# Reshaping a nanobody against the toxin RelG

We start with a nanobody of 114 residues, modelled against its target, the actinomycete toxin RelG.

Here is the target: MTSNEPYQVRFQSAARRAISQRLPESVAAAVLEFCAGTLAANPYRVGRCLFGPLTGCHGARRGTYRIIYRIEENTHTVHVLDVDHRADIYRSS

And here is the starting design: DVQLQESGGGLVQAGGSLRLSCAASGSIEDFLYIGWWRQAPGKEREFVARISSSGSPSLADSVKGRFTISIDSAENTLALQMNRLKPEDTAVYYCFAFGVYLYWGQGTQVTVSS

The two are predicted to dock like this:
């Protein structure tokens, strides 16, 4: 296995609910494109490490939304944990 | 694991129709959504249509009234009926499936000549 292969992308239940139910259709489509594309290709370059209660996770911004994810190298998988609205991040952290 | 295979692309004159199909190796009804995206040369991939496991369709504004998305449960395939095609519909069309994982097909070329 080479490290150049795209990561498998797995969506946890909160992320699935956001994409299927909460996000506007155009935003959900953009989030899915990002996850299948640049996130899967290089999850270290498209986001940054988070701190505090989200230590161990990464965040990547797409417009007013942030994709929260964790990288599992043992399985070459990016776990998309949630899709969060940028305006609310400061209240929850 | 899950494999998606597109078919039905080709060359068609403006005003014509094409029907794309996507065969899945797993049960289509187990996904939250299955659908189509497309990518024209020099442009980003864009959403075309999706349909939920309950049969609720959603289509991009640029294709509403012209395209219809459906699932054939007996054949375990997703279909995209494309009518009144325009040159701007020229693109590679990708089947996608969304559930626990996100899966993409290899793409099928649709070319609409004026």
């Amino acid at each position: 296995m080479t490290s150049n292969e795209p990561y498998q992308v797995r969506f946890q239940s909160a992320a699935r609910r956001a994409i299927s139910q909460r996000l506007p259709e155009s935003v959900a489509a953009a989030v899915l494109e990002f996850c299948a594309g640049t996130l899967a290709a290089n999850p270290y370059r498209v986001g940054r490490c988070l701190f505090g209660p989200l230590t161990g996770c990464h965040g990547a911004r797409r417009g007013t939304y942030r994709i929260i994810y964790r990288i599992e190298e043992n399985t070459h998988t990016v776990h998309v944990l949630d899709v969060d609205h940028r305006a609310d991040i400061y209240r929850s952290s | 694991d899950v494999q998606l295979q597109e078919s039905g692309g080709g060359l068609v004159q403006a005003g014509g129709s094409l029907r794309l199909s996507c065969a899945a190796s797993g049960s289509i009804e187990d996904f939250l959504y299955i659908g189509w995206w497309r990518q024209a040369p020099g442009k980003e991939r864009e959403f075309v249509a999706r349909i939920s496991s309950s049969g609720s369709p959603s289509l991009a504004d640029s294709v509403k009234g012209r395209f219809t998305i459906s699932i054939d449960s007996a054949e375990n395939t997703l279909a995209l009926q494309m009518n009144r095609l325009k040159p701007e519909d020229t693109a590679v069309y990708y089947c996608f499936a969304f559930g626990v994982y996100l899966y993409w097909g290899q793409g099928t070329q649709v070319t609409v000549s004026s």

Numbering runs sequentially along each chain, with no antibody scheme. Every structure and every effect on binding we discuss is computed, not measured.

The binder's CDR3 lies along a target strand, where Tyr101 touches Gln8, Val9 and Arg10, and Val100 pairs its backbone with Phe11. Beside them, Phe98 and Leu102 cover a largely hydrophobic patch around the target's Phe11, Ile19 and Leu32. CDR1 meets the helix carrying Arg16 and Ser20, while framework aromatics rest on the target's Ala29, Glu33 and Ala36.

Each mutant is built on the best design so far, which we call the baseline.

## Tyr101→His

Once Tyr101→His is made, the predicted interaction is undermined. The tyrosine lies across the target's Gln8, Val9 and Arg10, whereas the histidine mutant has no reliable placement. Perhaps the smaller, more polar ring covers that strand poorly. We keep tyrosine.

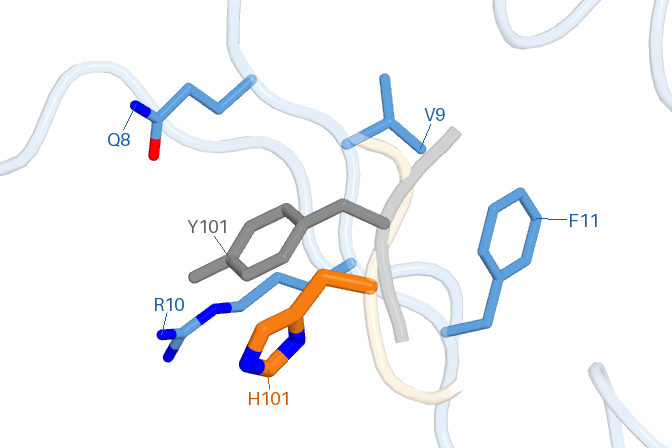
Tyr101→His beside the target's Gln8, Val9, Arg10 and Phe11, with the old side chain gray, the new one orange and target residues blue. In every panel, a dashed line is a polar contact in that particular model; the discussion ignores those that don't recur across predictions.

## Leu32→Asp

So, Leu32→Asp in CDR1 versus the baseline: the mutant is predicted to bind tighter. Leucine merely rests against the target's Arg16, but aspartate forms a salt bridge with it, plausibly a better use of a positive neighbour. The binder's Arg50 also gains a hydrogen bond to the backbone of the target's Ile19. This becomes our baseline.

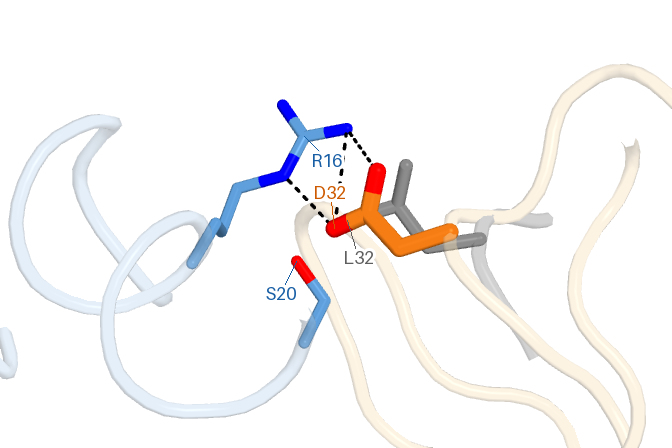
Leu32→Asp with the target's Arg16 and Ser20.

## Ser58→Glu

With Ser58→Glu in CDR2, computed binding holds about steady. Serine hydrogen-bonds to the target's Glu25; glutamate packs against it instead, bringing like charges close. The added contact may offset the repulsion, or this spot may matter little. Serine stays.

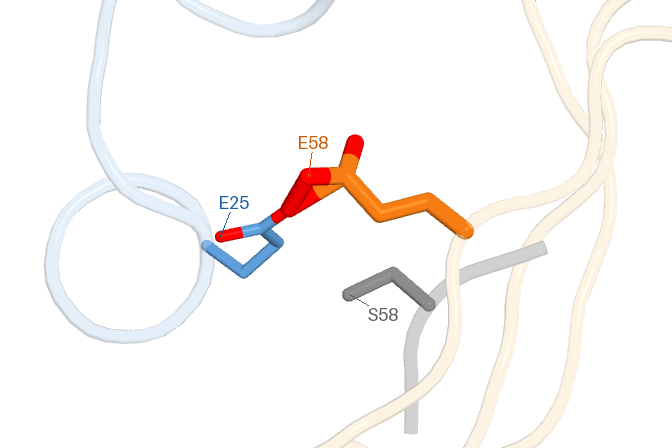
Ser58→Glu with the target's Glu25.

## Val100→Ala

Against the baseline, Val100→Ala is probably the weaker binder in the model. The backbone hydrogen bond to the target's Phe11 survives, but packing on Arg10 goes, and the binder's Tyr101 slips off Val9. Backbone pairing alone seems insufficient, so we retain valine.

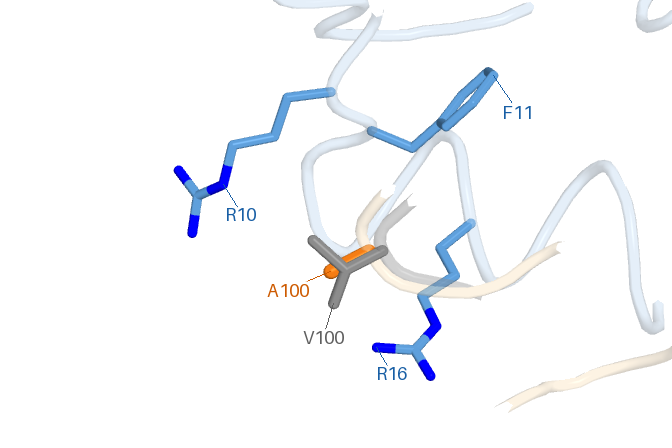
Val100→Ala with the target's Arg10, Phe11 and Arg16.

## Gly99→Ser

When we make Gly99→Ser in CDR3, the modelled interaction weakens. Either residue only grazes the target's Phe11 and Arg16, and the changes come elsewhere. The binder's Leu102 gains contact with Cys35, but its Trp37 leaves Ala29, Tyr101 leaves Val9, and Arg50 loses its hydrogen bond. Even a small side chain seems to shift the fit, and glycine stays.

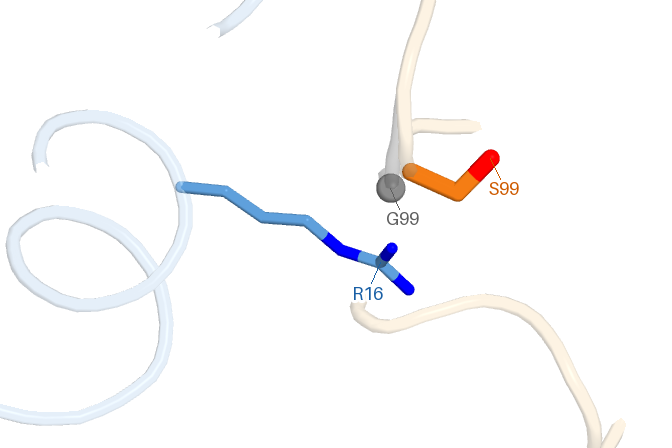
Gly99→Ser with the target's Arg16.

## Phe98→Asn

How does Phe98→Asn compare? It is predicted to bind more weakly. The ring spans the target's Phe11, Arg16, Ile19 and Leu32, while asparagine reaches only Leu32. The binder's Gly99 and Leu102 find new hydrogen bonds, but its Tyr33, Trp37 and Arg50 lose existing contacts. A small polar group probably leaves this greasy patch underfilled. We keep the ring.

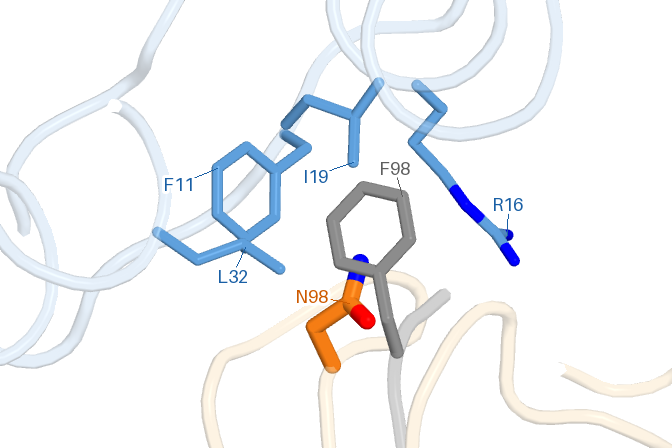
Phe98→Asn with the target's Phe11, Arg16, Ile19 and Leu32.

## Gly99→Val

With Gly99→Val, predicted binding deteriorates sharply. Glycine just brushes the target's Phe11 and Arg16, and with valine the complex cannot be modelled with confidence. A branched side chain may crowd this spot or distort the loop. The baseline stands.

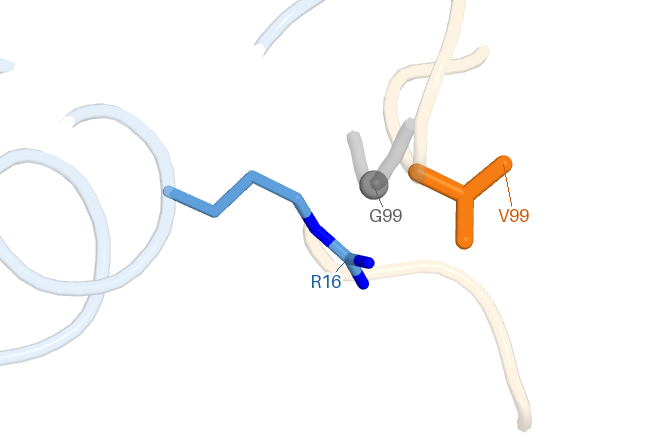
Gly99→Val with the target's Arg16.

## Leu102→Val

Leu102→Val is probably about as good a binder as the baseline, by prediction. Leucine here touches the target's Leu32, and valine touches Phe11 instead. That looks like an even trade of hydrophobic contacts, and we stay with leucine.

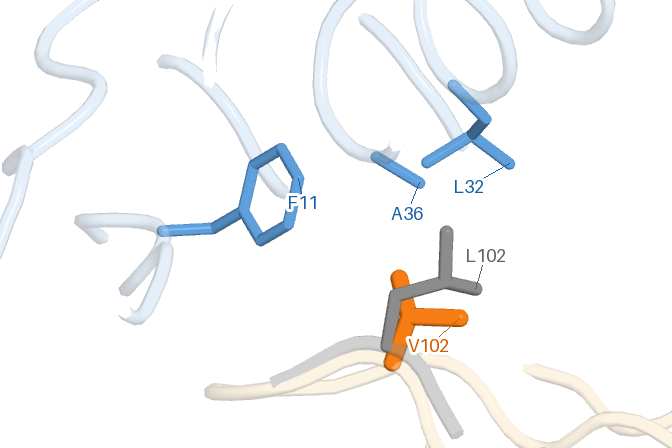
Leu102→Val with the target's Phe11, Leu32 and Ala36.

## Gly99→Leu

Once Gly99→Leu is in place, the computed interaction is weakened. Unlike glycine, leucine packs properly on the target's Arg16, but the binder's Tyr33 comes off Ser20 and Arg50 lets go of Ile19. Serine, valine and leucine all fall short, suggesting a need for glycine's compactness or backbone freedom. We keep it.

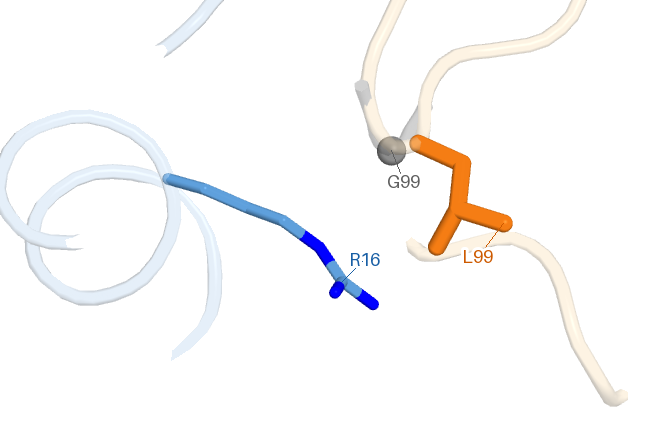
Gly99→Leu with the target's Arg16.

## Phe98→Ile

Now Phe98→Ile versus the baseline: we expect the mutant to bind more weakly. Isoleucine holds on to the target's Phe11 and Leu32 but misses Arg16 and Ile19. Being hydrophobic is apparently not enough without the ring's reach, so phenylalanine remains.

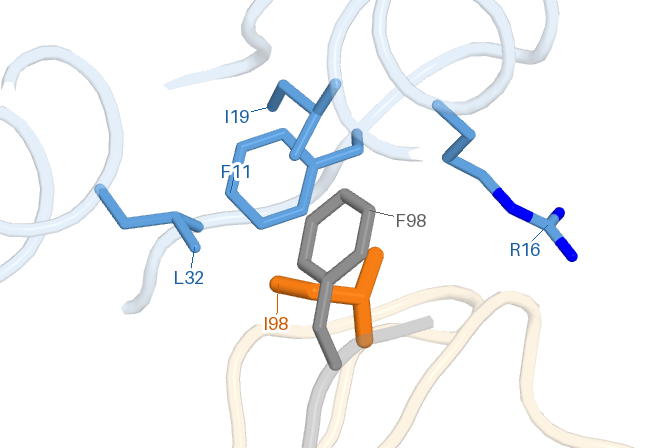
Phe98→Ile with the target's Phe11, Arg16, Ile19 and Leu32.

## Phe98→Tyr

For Phe98→Tyr, predicted binding drops steeply. We add only a hydroxyl to the ring nestled among the target's Phe11, Arg16, Ile19 and Leu32, yet no trustworthy arrangement emerges. The patch may offer that hydroxyl neither room nor a partner. Phenylalanine stays.

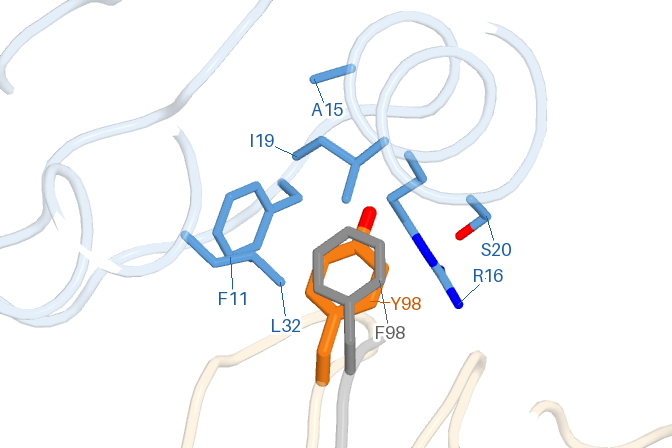
Phe98→Tyr with the target's Phe11, Ala15, Arg16, Ile19, Ser20 and Leu32.

## Tyr33→Ile + Phe98→Ile

The Tyr33→Ile + Phe98→Ile mutant is expected to be a far weaker binder. In the baseline, Tyr33 covers the target's Ile19, Ser20 and Leu32, adjoining Phe98. Without both rings, the binder has no dependable position. Phe98→Ile alone costs less, so the CDR1 substitution seems to add to the damage in this pairing. We take neither.

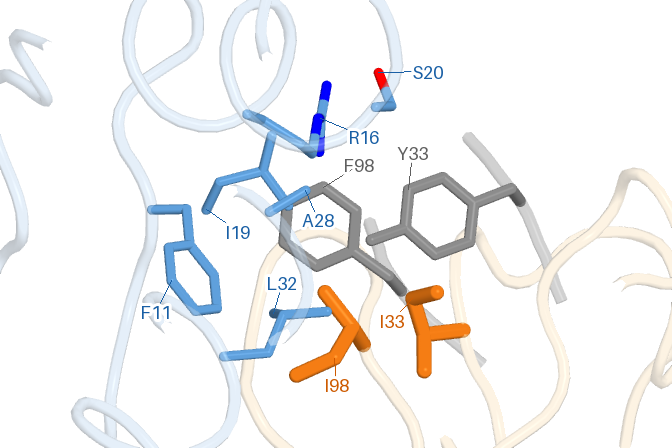
Tyr33→Ile + Phe98→Ile with the target's Phe11, Arg16, Ile19, Ser20, Ala28 and Leu32.

## Tyr33→Leu + Val100→Asp

Once Tyr33→Leu + Val100→Asp is made, the predicted interaction is strengthened. Leucine keeps contact with the target's Ser20 but gives up Ile19 and Leu32. Aspartate preserves the backbone bond to Phe11 and replaces valine's packing with salt bridges to Arg10 and Arg16. Charge pairing is an appealing explanation, but neither substitution is tested alone, so we cannot divide the credit. Both enter the baseline.

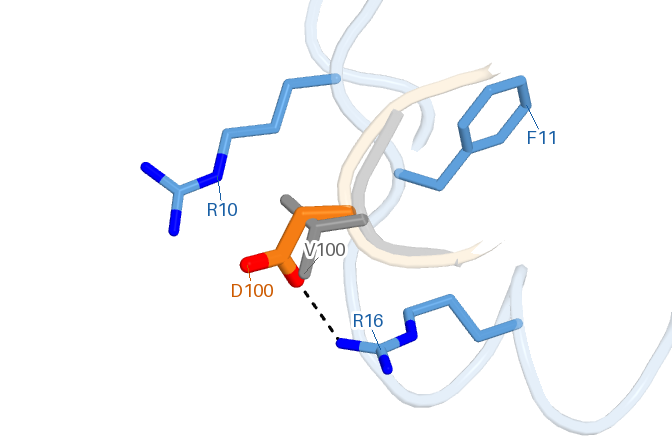
Val100→Asp with the target's Arg10, Phe11 and Arg16.

## Asp32→Glu

So, Asp32→Glu versus this baseline: the mutant is predicted to bind far more weakly. Both acids pack against the target's Arg16 and form a salt bridge with it, so the contacts do not explain the drop. The extra length may matter. We keep aspartate.

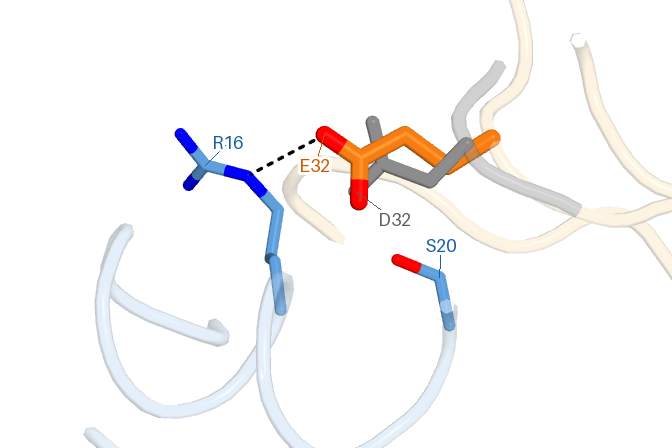
Asp32→Glu with the target's Arg16 and Ser20.

## Leu102→Met

With Leu102→Met, computed binding improves. Where leucine touches only the target's Leu32, methionine also reaches Phe11, Cys35 and Ala36. The binder's Phe96 gains contact with that same Leu32, although Trp104 leaves Ala36. A longer, flexible chain probably fills this surface better than leucine or valine, and we carry it forward.

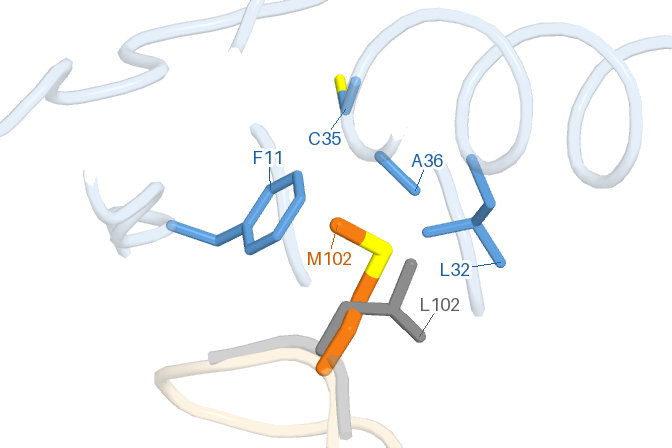
Leu102→Met with the target's Phe11, Leu32, Cys35 and Ala36.

## Asp32→Met

Against the baseline, Asp32→Met is probably much the weaker binder in the model. Methionine packs on the target's Arg16 and Ser20 but forfeits the salt bridge. Since glutamate also fares badly, the position seems to need shortness as well as charge. Aspartate stays.

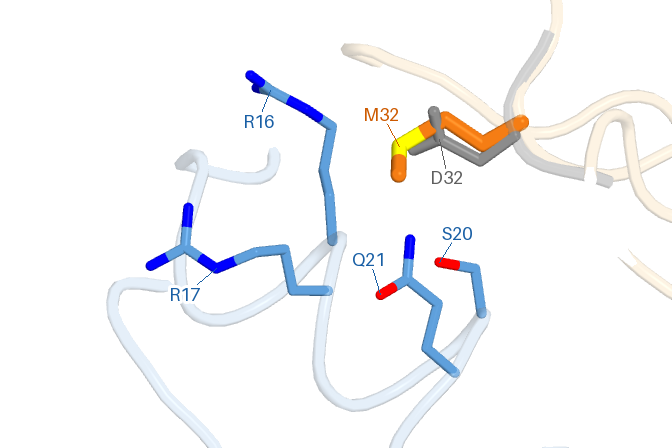
Asp32→Met with the target's Arg16, Arg17, Ser20 and Gln21.

## Asp32→Tyr + Asp100→Thr

When we make Asp32→Tyr + Asp100→Thr, the predicted interaction is severely undermined, and the binder's placement becomes uncertain. We have removed the acids that pair with the target's Arg10 and Arg16, a likely cause, though we cannot separate the substitutions. The baseline is unchanged.

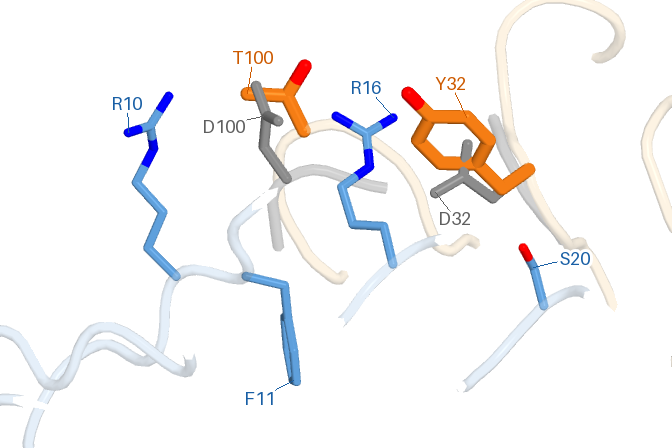
Asp32→Tyr + Asp100→Thr laid onto the earlier design's pose, with the target's Arg10, Phe11, Arg16 and Ser20.

## What RelG wants from a binder

Our best design carries Leu32→Asp + Tyr33→Leu + Val100→Asp + Leu102→Met. It is predicted to bind far better than the start, with a confidently modelled interface.

Here is its sequence: DVQLQESGGGLVQAGGSLRLSCAASGSIEDFDLIGWWRQAPGKEREFVARISSSGSPSLADSVKGRFTISIDSAENTLALQMNRLKPEDTAVYYCFAFGDYMYWGQGTQVTVSS

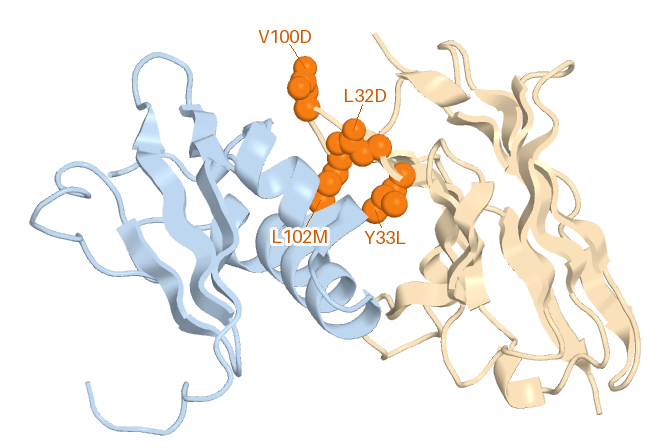
The whole final complex, with the target pale blue, the binder pale orange and side chains that differ from the start as orange spheres.

The predictions favor a hydrophobic core flanked by short acids. On the binder, that means phenylalanine at 98 and methionine at 102 over the patch around the target's Phe11 and Leu32, with Trp37 and Phe47 supporting them at the target's Ala29. It means aspartate at 32 facing Arg16, and aspartate at 100 bridging Arg10 and Arg16, the latter favored together with leucine at 33. Tyrosine at 101 covers the target's strand, while position 58 appears more forgiving.

The predictions argue against adding a side chain at 99, shrinking or hydroxylating the ring at 98, and putting histidine at 101 or alanine at 100. They also disfavor replacing the binder's Asp32, even with another acid.